Designing a minibinder against an Anaerococcus phosphoesterase

The target was a phosphoesterase from Anaerococcus, possibly a single domain of it: MKVLVVSDTHGYVDDVLKFLNTNKVNLIIHAGDFSEDALKIKSISGIKTLRVKGNNDYLDNTSPDQRIINIYNHRILLVHGHKENVYYSKNSLIDKAIENECEMVIFGHTHTYCEDYDENFNIILLNPGSVSLPRDMIKSMAMIEINDYIKIKKICIN

The starting binder: MTRRERRRRAVLRRAVRYAIRQGPPAVRRYVEARRERRRAGLLPGYESVSADPEDEYDPAFEEAFDRRLERIARRAEAGEPLRAA

Predicted structure:
Amino acid sequence: MKVLVVSDTHGYVDDVLKFLNTNKVNLIIHAGDFSEDALKIKSISGIKTLRVKGNNDYLDNTSPDQRIINIYNHRILLVHGHKENVYYSKNSLIDKAIENECEMVIFGHTHTYCEDYDENFNIILLNPGSVSLPRDMIKSMAMIEINDYIKIKKICIN
Amino acid sequence: MTRRERRRRAVLRRAVRYAIRQGPPAVRRYVEARRERRRAGLLPGYESVSADPEDEYDPAFEEAFDRRLERIARRAEAGEPLRAA
Repeated sequence: MKVLVVSDTHGYVDDVLKFLNTNKVNLIIHAGDFSEDALKIKSISGIKTLRVKGNNDYLDNTSPDQRIINIYNHRILLVHGHKENVYYSKNSLIDKAIENECEMVIFGHTHTYCEDYDENFNIILLNPGSVSLPRDMIKSMAMIEINDYIKIKKICIN
Repeated sequence: MTRRERRRRAVLRRAVRYAIRQGPPAVRRYVEARRERRRAGLLPGYESVSADPEDEYDPAFEEAFDRRLERIARRAEAGEPLRAA
């Protein structure tokens, strides 16, 4: 299963849609800011899209603050990261992953691409960065391929 | 070994490592939060994206896992050594 992971689109979805025109995916995950952008991507692409609220989605009363997603017995925590203080540390993400029996956390908020591994608990941490407002100077998304294992690929937008 | 069995082993290993690192109060909070979700009918508390039969909710496993977490919490509170998986 191929999953496109995006976050912090902040009203700009054109590069996501351009990518989807030439790349087949089975699922889209949007980590918030704005959850409305996820609805637009779903409407135009027709691809199943899972979304959460970001810190700027305060008027959205239809998206949850978190999701626990199960794909081929890989359990994945999806949060935006603002409530977990991800600028400070990853500790709250790790605690939530363990408490929800997840092996992976997908988050956003920082506008910085992160692909990390917590060796103490064997938990994958992924932030796809931002396609529009990167703070690490590179517009990005992530592709994950899930079967017996999880493979991650950074997608850079020029 | 199945994906389900691999996940179950990994989940248990993480729980034991968490108990060793964080200590009894954190483990007790985890156990109680999980039991509360179960009493409220909020388990499994996850959404499956595939139609894979191995992704289906298994209440017998969840109940057995709750009992195992409780034993881990009690042993940690008693100061007993915990094994790492």

Every structure and every effect on binding described here was predicted by computation, and none was measured.

The first design changed the binder's arginine 21 to glycine and serine 48 to threonine. Predicted affinity worsened. Arg21, in the first helix, had lain against the target's Phe121, and glycine left nothing to cover that ring. Position 48, in the binder's long loop, only grazed the target's Asn70 either way. The binder also shifted, its Arg7 losing a hydrogen bond to the target's Asn73. The lost packing seemed the likelier cause, though the substitutions were not separated.

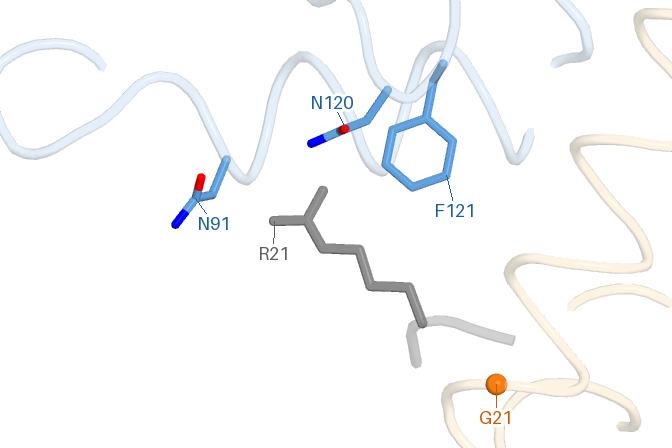
Arginine 21 to glycine, with the old side chain gray, the new one orange, and the target's Asn91, Asn120 and Phe121 blue. Here and below, any dashes link polar atoms that lie close in one sampled model; the description keeps to bonds found in a majority of the models.

With tyrosine 30 to leucine and serine 50 to threonine, the binder was predicted to bind more readily. In the second helix, Tyr30 had packed on the target's Glu99, whereas leucine reached Ile98 as well, a natural partner for an aliphatic side chain. Thr50 rested on the target's Tyr72 as serine had, and the binder's Tyr18 gained a hydrogen bond to the target's Asp95. Both substitutions were carried forward.

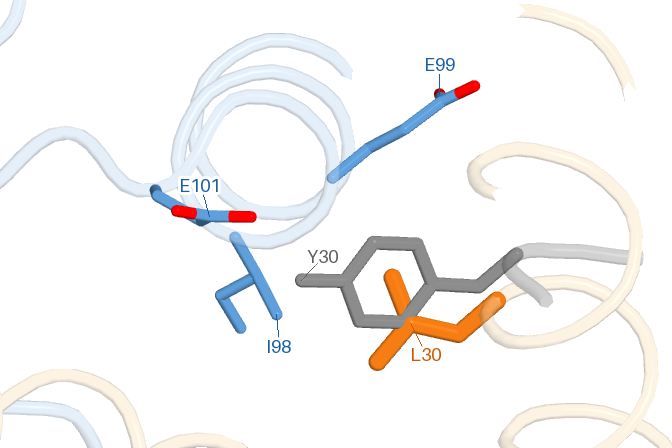
Tyrosine 30 to leucine, with the target's Ile98, Glu99 and Glu101.

The proline 44 to glutamate variant was a far worse binder, by prediction, than the best design so far. Neither residue made a lasting contact with the target, so the contacts did not explain it. Proline restricts the backbone, and may have helped shape the loop just ahead of the stretch that met the target.

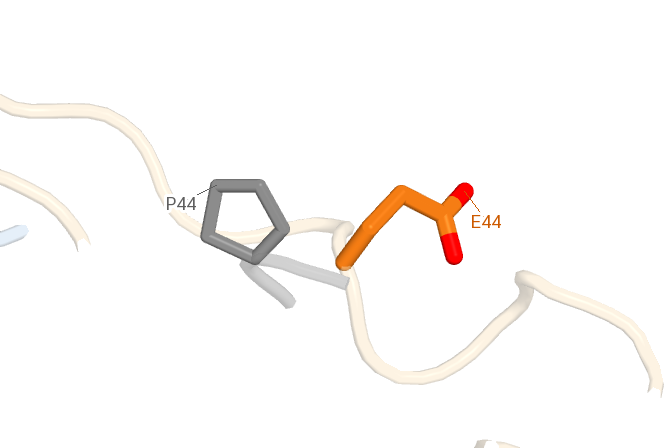
Proline 44 to glutamate, with the earlier binder laid onto the new pose and no target residue near enough to draw.

Following valine 49 to isoleucine and phenylalanine 65 to tyrosine, computed affinity turned out much lower. Ile49 kept valine's backbone hydrogen bond to the target's Asn70 and its packing on Met1 and Ile71, exchanging Leu27 for Ile69. Position 65, in the third helix, only brushed the target's Glu101 with either ring. The binder's Arg7 lost its hydrogen bond to the target's Asn73, but this design alone could not show which substitution was responsible.

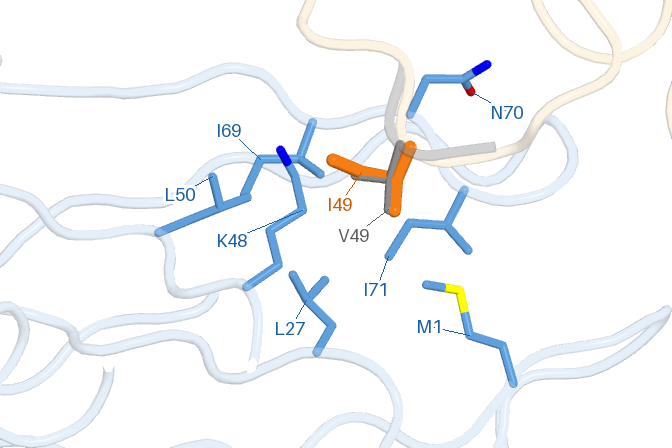
Valine 49 to isoleucine, with the target's Met1, Leu27, Ile69, Asn70 and Ile71 among the residues drawn.

Next came valine 49 to threonine, glutamate 54 to threonine and aspartate 55 to glutamine. Predicted affinity worsened sharply, and the binder could not be placed reliably. Val49 had sat among the target's hydrophobic Met1, Leu27 and Ile71, an awkward setting for a hydroxyl. The backbone of Glu54 had bonded to the target's Asn73, while Asp55 had made hydrogen bonds to Asn70, Asn73 and the backbone at Tyr72 and Asn73, which a longer, neutral glutamine might not reproduce. Any of these substitutions could have contributed.

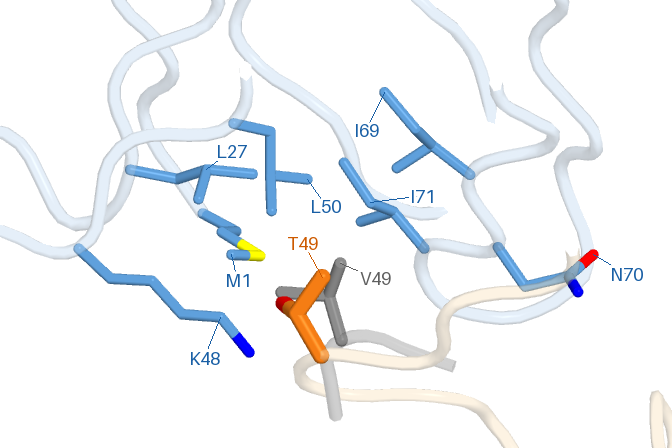
Valine 49 to threonine, with the target's Met1, Leu27 and Ile71 and their neighbors.

With glutamate 47 to isoleucine, the binder was expected to bind about as before. Glu47 had formed a salt bridge with the target's Arg67; isoleucine gave that up and packed on Leu50 and Ile69 instead. The backbone hydrogen bonds to the target's Ile68 and Asn70 survived, and the binder's Gly45 added another to Ile68. Hydrophobic packing and backbone pairing apparently made up for the lost charge pair. Glutamate was retained.

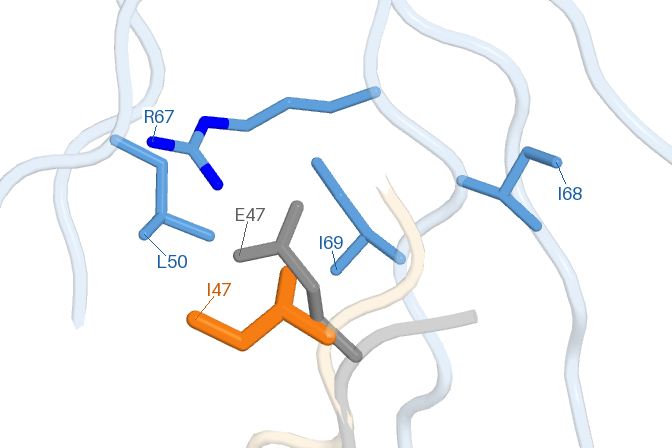
Glutamate 47 to isoleucine, with the target's Leu50, Arg67, Ile68 and Ile69.

The variant combining arginine 3 to alanine, arginine 21 to asparagine and glutamate 47 to aspartate was predicted to be far worse than the best design so far. No dependable complex emerged. Arg3 had packed on the target's Tyr72 and paired with Asp148, Arg21 had covered Asn120 and Phe121, and Glu47 had reached Arg67. Each replacement was shorter, so the binder may have lost its reach at several places at once.

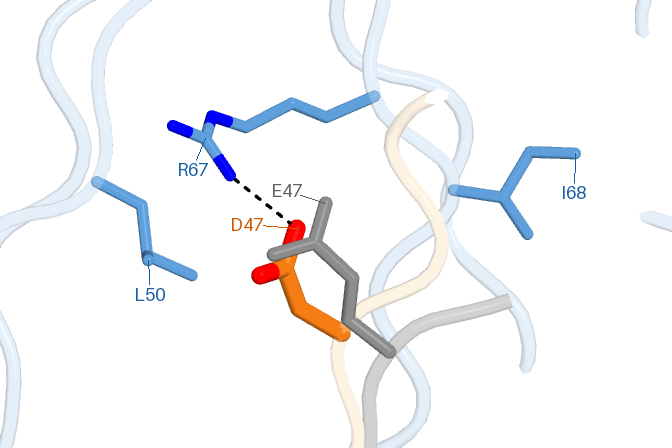
Glutamate 47 to aspartate, with the target's Leu50, Arg67 and Ile68.

After valine 11 to isoleucine and leucine 30 to glycine, modelled affinity was much lower, again without a trustworthy pose. Val11, in the first helix, had lain against the target's Glu101, where extra bulk might not fit. Glycine removed the side chain that had packed on the target's Ile98 and Glu99, and it also tends to destabilize helices. The two effects could not be told apart.

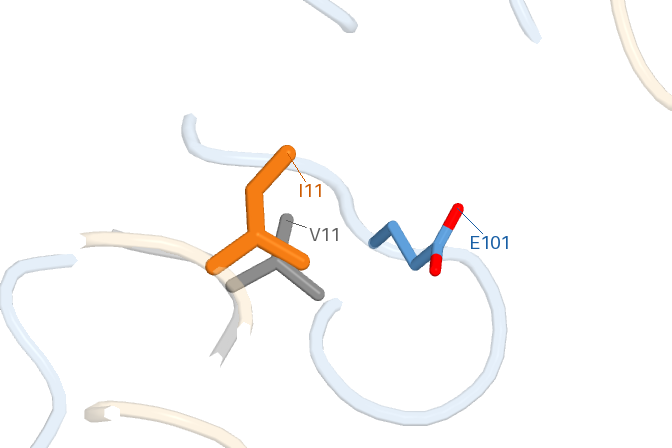
Valine 11 to isoleucine, with the target's Glu101.

The following design took arginine 3 to methionine and glutamate 47 to valine, and predicted affinity fell steeply. Val47 behaved much as isoleucine had, packing on the target's Leu50 and Ile69 with its backbone bonds intact. Met3 lost arginine's salt bridge to the target's Asp148 and only skimmed Tyr72 and Asn73, while the binder's Glu54 and Asp55 each lost a hydrogen bond to Asn73. Since isoleucine had been tolerated at 47, suspicion fell on position 3, although valine was never tested alone.

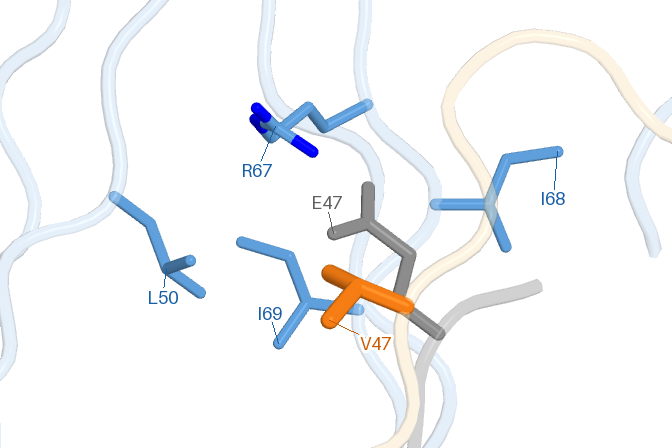
Glutamate 47 to valine, with the target's Leu50, Arg67, Ile68 and Ile69.

With arginine 21 to histidine and glutamate 54 to tyrosine, the binder was predicted to bind less readily. His21 still packed on the target's Phe121 but no longer on Asn120. Tyr54 kept the hydrogen bond to the target's Asn73, which came from the backbone. Every design that replaced Arg21 had now fared worse, suggesting that its length was useful, though each had carried other substitutions too.

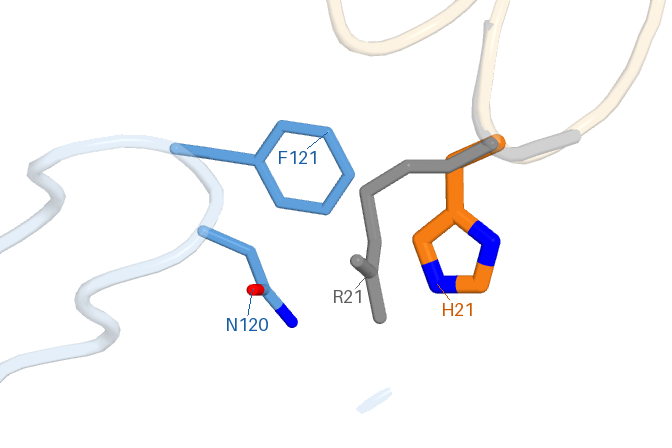
Arginine 21 to histidine, with the target's Asn120 and Phe121.

On its own, phenylalanine 65 to tyrosine gave a much poorer predicted binder than the best design so far. The ring still made only glancing contact with the target's Glu101, but the binder's Arg3 came off the target's Tyr72, and Arg7 again lost its hydrogen bond to Asn73. The added hydroxyl perhaps disturbed the seating of the first helix. This substitution was enough to account for the earlier loss when it was paired with Ile49.

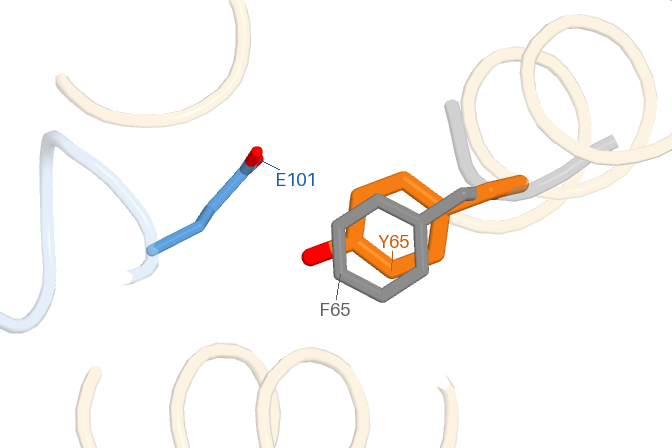
Phenylalanine 65 to tyrosine, with the target's Glu101.

Following valine 11 to alanine, valine 49 to isoleucine and alanine 64 to glutamate, computed affinity came out higher. Ala11 still touched the target's Glu101, and the binder's Phe65 now packed on that residue too, perhaps because alanine allowed a closer approach. Ile49 again traded the target's Leu27 for Ile69, keeping Met1, Ile71 and the backbone bond to Asn70. Position 64 stayed clear of the target. No single substitution could be credited, and all three were carried forward.

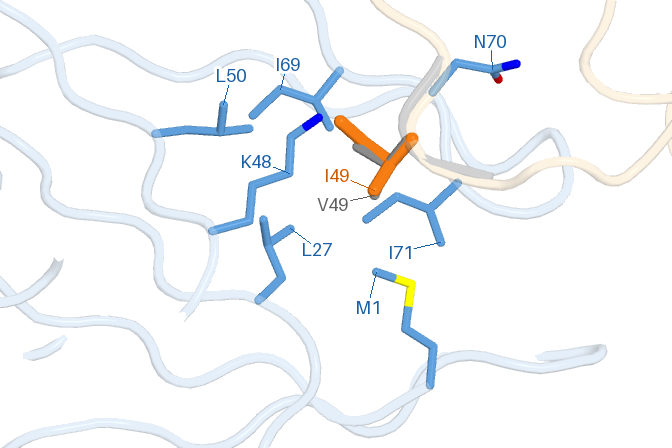
Valine 49 to isoleucine, with the target's Met1, Leu27, Ile69, Asn70 and Ile71 among the residues drawn.

Then came arginine 4 to glutamine, arginine 37 to methionine and isoleucine 49 to methionine. Predicted affinity worsened greatly, leaving the pose uncertain. Arg4 had only grazed the target's Asn73, and Arg37, in the second helix, had been at the fringe of Glu99, Asn100 and Glu101. Removing positive charge near those glutamates could have hurt, as could putting flexible methionine where branched Ile49 had packed on the target's Met1, Ile69 and Ile71.

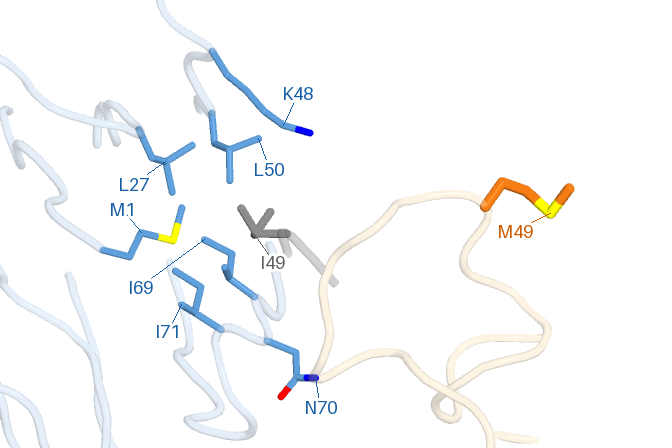
Isoleucine 49 to methionine, laid onto the earlier design's pose, with the target's Met1, Ile69 and Ile71 and their neighbors.

With only arginine 37 to asparagine, the binder was expected to bind far less readily, and it found no convincing position on the target. Arginine's light contacts with the target's Glu99, Asn100 and Glu101 hardly explained so large a loss. Charges attract without close packing, however, and a need for positive charge beside this acidic patch would fit both the asparagine and the methionine results.

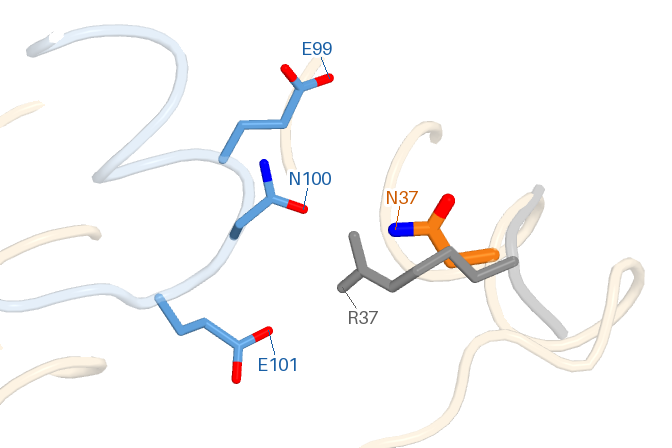
Arginine 37 to asparagine, laid onto the earlier design's pose, with the target's Glu99, Asn100 and Glu101.

The leucine 30 to tyrosine variant, which restored the starting residue, was predicted to be far worse than the best design so far. Tyrosine packed on the target's Ile98 and Glu99 as leucine had, and even added a hydrogen bond to the backbone of Ile98, so the contacts did not explain the drop. Leucine's shape may simply have fitted better. This did isolate position 30, and suggested that leucine had contributed to the earlier gain.

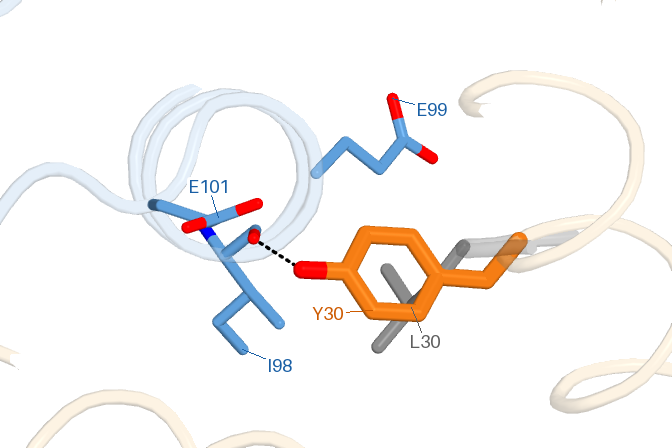
Leucine 30 to tyrosine, with the target's Ile98, Glu99 and Glu101.

After glutamine 22 to serine, modelled affinity turned out higher. Neither residue, at the end of the first helix, held any contact with the target. Elsewhere the binder's Arg8 gained a salt bridge to the target's Glu101 while Arg34 lost one, and Tyr18 packed on the target's Asp95. The benefit was presumably indirect, perhaps a small adjustment in how the helices sat. Serine was carried forward.

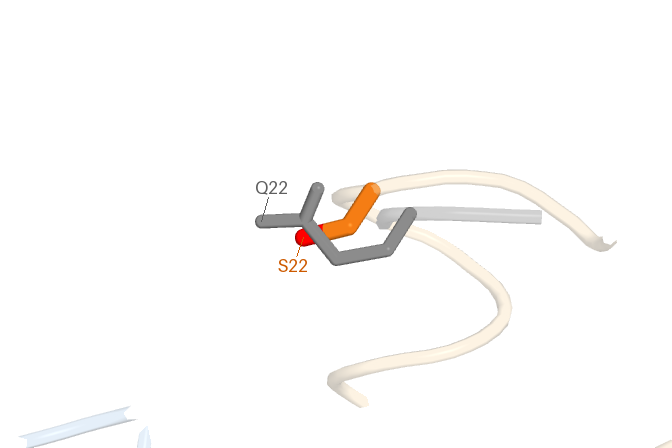
Glutamine 22 to serine, with no target residue near enough to draw.

The next design changed arginine 14 to glycine. Predicted affinity dropped sharply, and no reliable pose remained. From the middle of the first helix, Arg14 had packed on the target's Glu103, Phe121 and Ile123 and donated hydrogen bonds to the backbone of Phe121 and Asn122. Arginine suits such a site, with a long stem for packing and a tip that bonds to carbonyl oxygens. Glycine offered neither, and may also have weakened the helix.

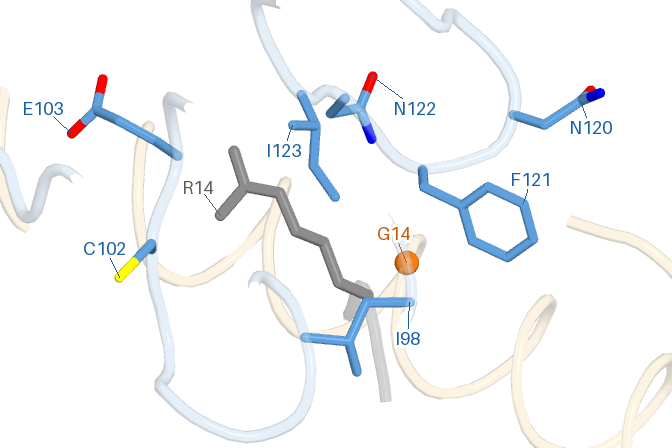
Arginine 14 to glycine, with the target's Glu103, Phe121, Asn122 and Ile123 among the residues drawn.

With arginine 17 to lysine and tyrosine 46 to asparagine, the binder was predicted to bind much less readily. Lys17 stayed on the target's Phe121, swapping arginine's hydrogen bond to the Asn120 backbone for one to Asn122. Tyr46 had spread across the target's Ile68, Asn70 and Arg75, whereas asparagine scarcely reached the first two, and the neighboring Glu47 stopped packing on the target's Arg67. Losing the ring looked the larger disturbance, though it was not isolated.

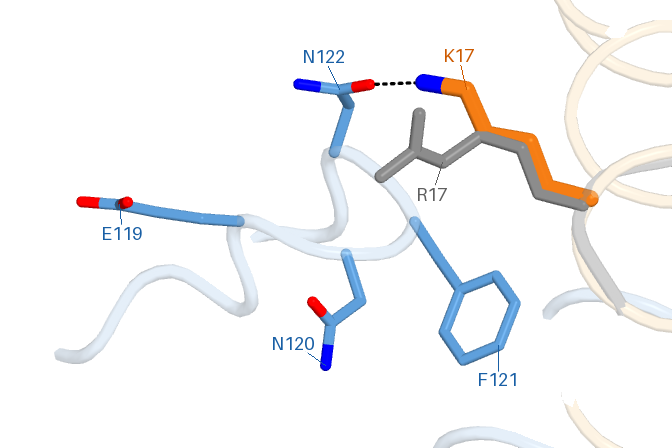
Arginine 17 to lysine, with the target's Glu119, Asn120, Phe121 and Asn122.

The best design overall carried valine 11 to alanine, glutamine 22 to serine, tyrosine 30 to leucine, valine 49 to isoleucine, serine 50 to threonine and alanine 64 to glutamate. It was predicted to bind far better than the starting design, with a confidently modelled interface.

Its sequence: MTRRERRRRAALRRAVRYAIRSGPPAVRRLVEARRERRRAGLLPGYESITADPEDEYDPAFEEEFDRRLERIARRAEAGEPLRAA

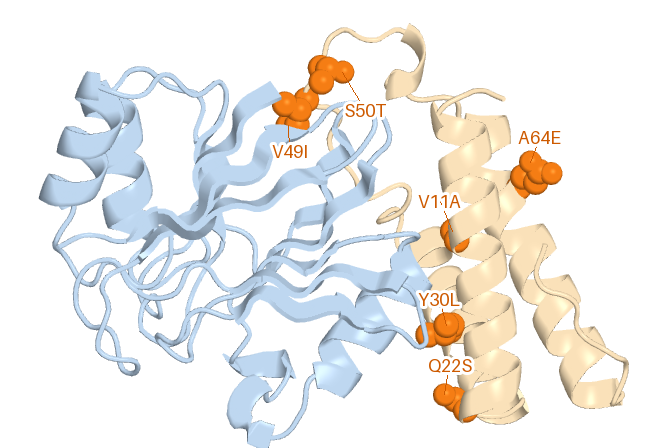
The final complex, with the target pale blue, the binder pale orange, and side chains that differ from the start as orange spheres.

The predictions favored a binder that held two regions of this target. Along the target's strand from Arg67 to Ile71, they favored a loop pairing through its backbone at binder positions 47 and 49, with an aromatic ring at 46 and a branched hydrophobic residue at 49. Position 47 accepted glutamate or isoleucine. Just beyond, the binder's Arg3, Thr50 and Asp55 gathered around the target's Tyr72, with Arg7 and Asp55 bonding to Asn73.

On the target's acidic stretch from Asp95 to Glu103 and around Phe121, the predictions favored arginines, most clearly at binder position 14 and at 37, which in the final model paired with Glu99, and more tentatively at 17 and 21. Leucine at 30 and tyrosine at 18 covered the target's Ile98, while a small residue at 11 and phenylalanine at 65 met Glu101. The predictions argued against shortening or neutralizing the interface arginines, putting tyrosine at 30 or 65, and replacing Pro44 with glutamate. That last result, like the gain from Ser22, suggested that residues away from the target also mattered, probably by positioning those that touched it.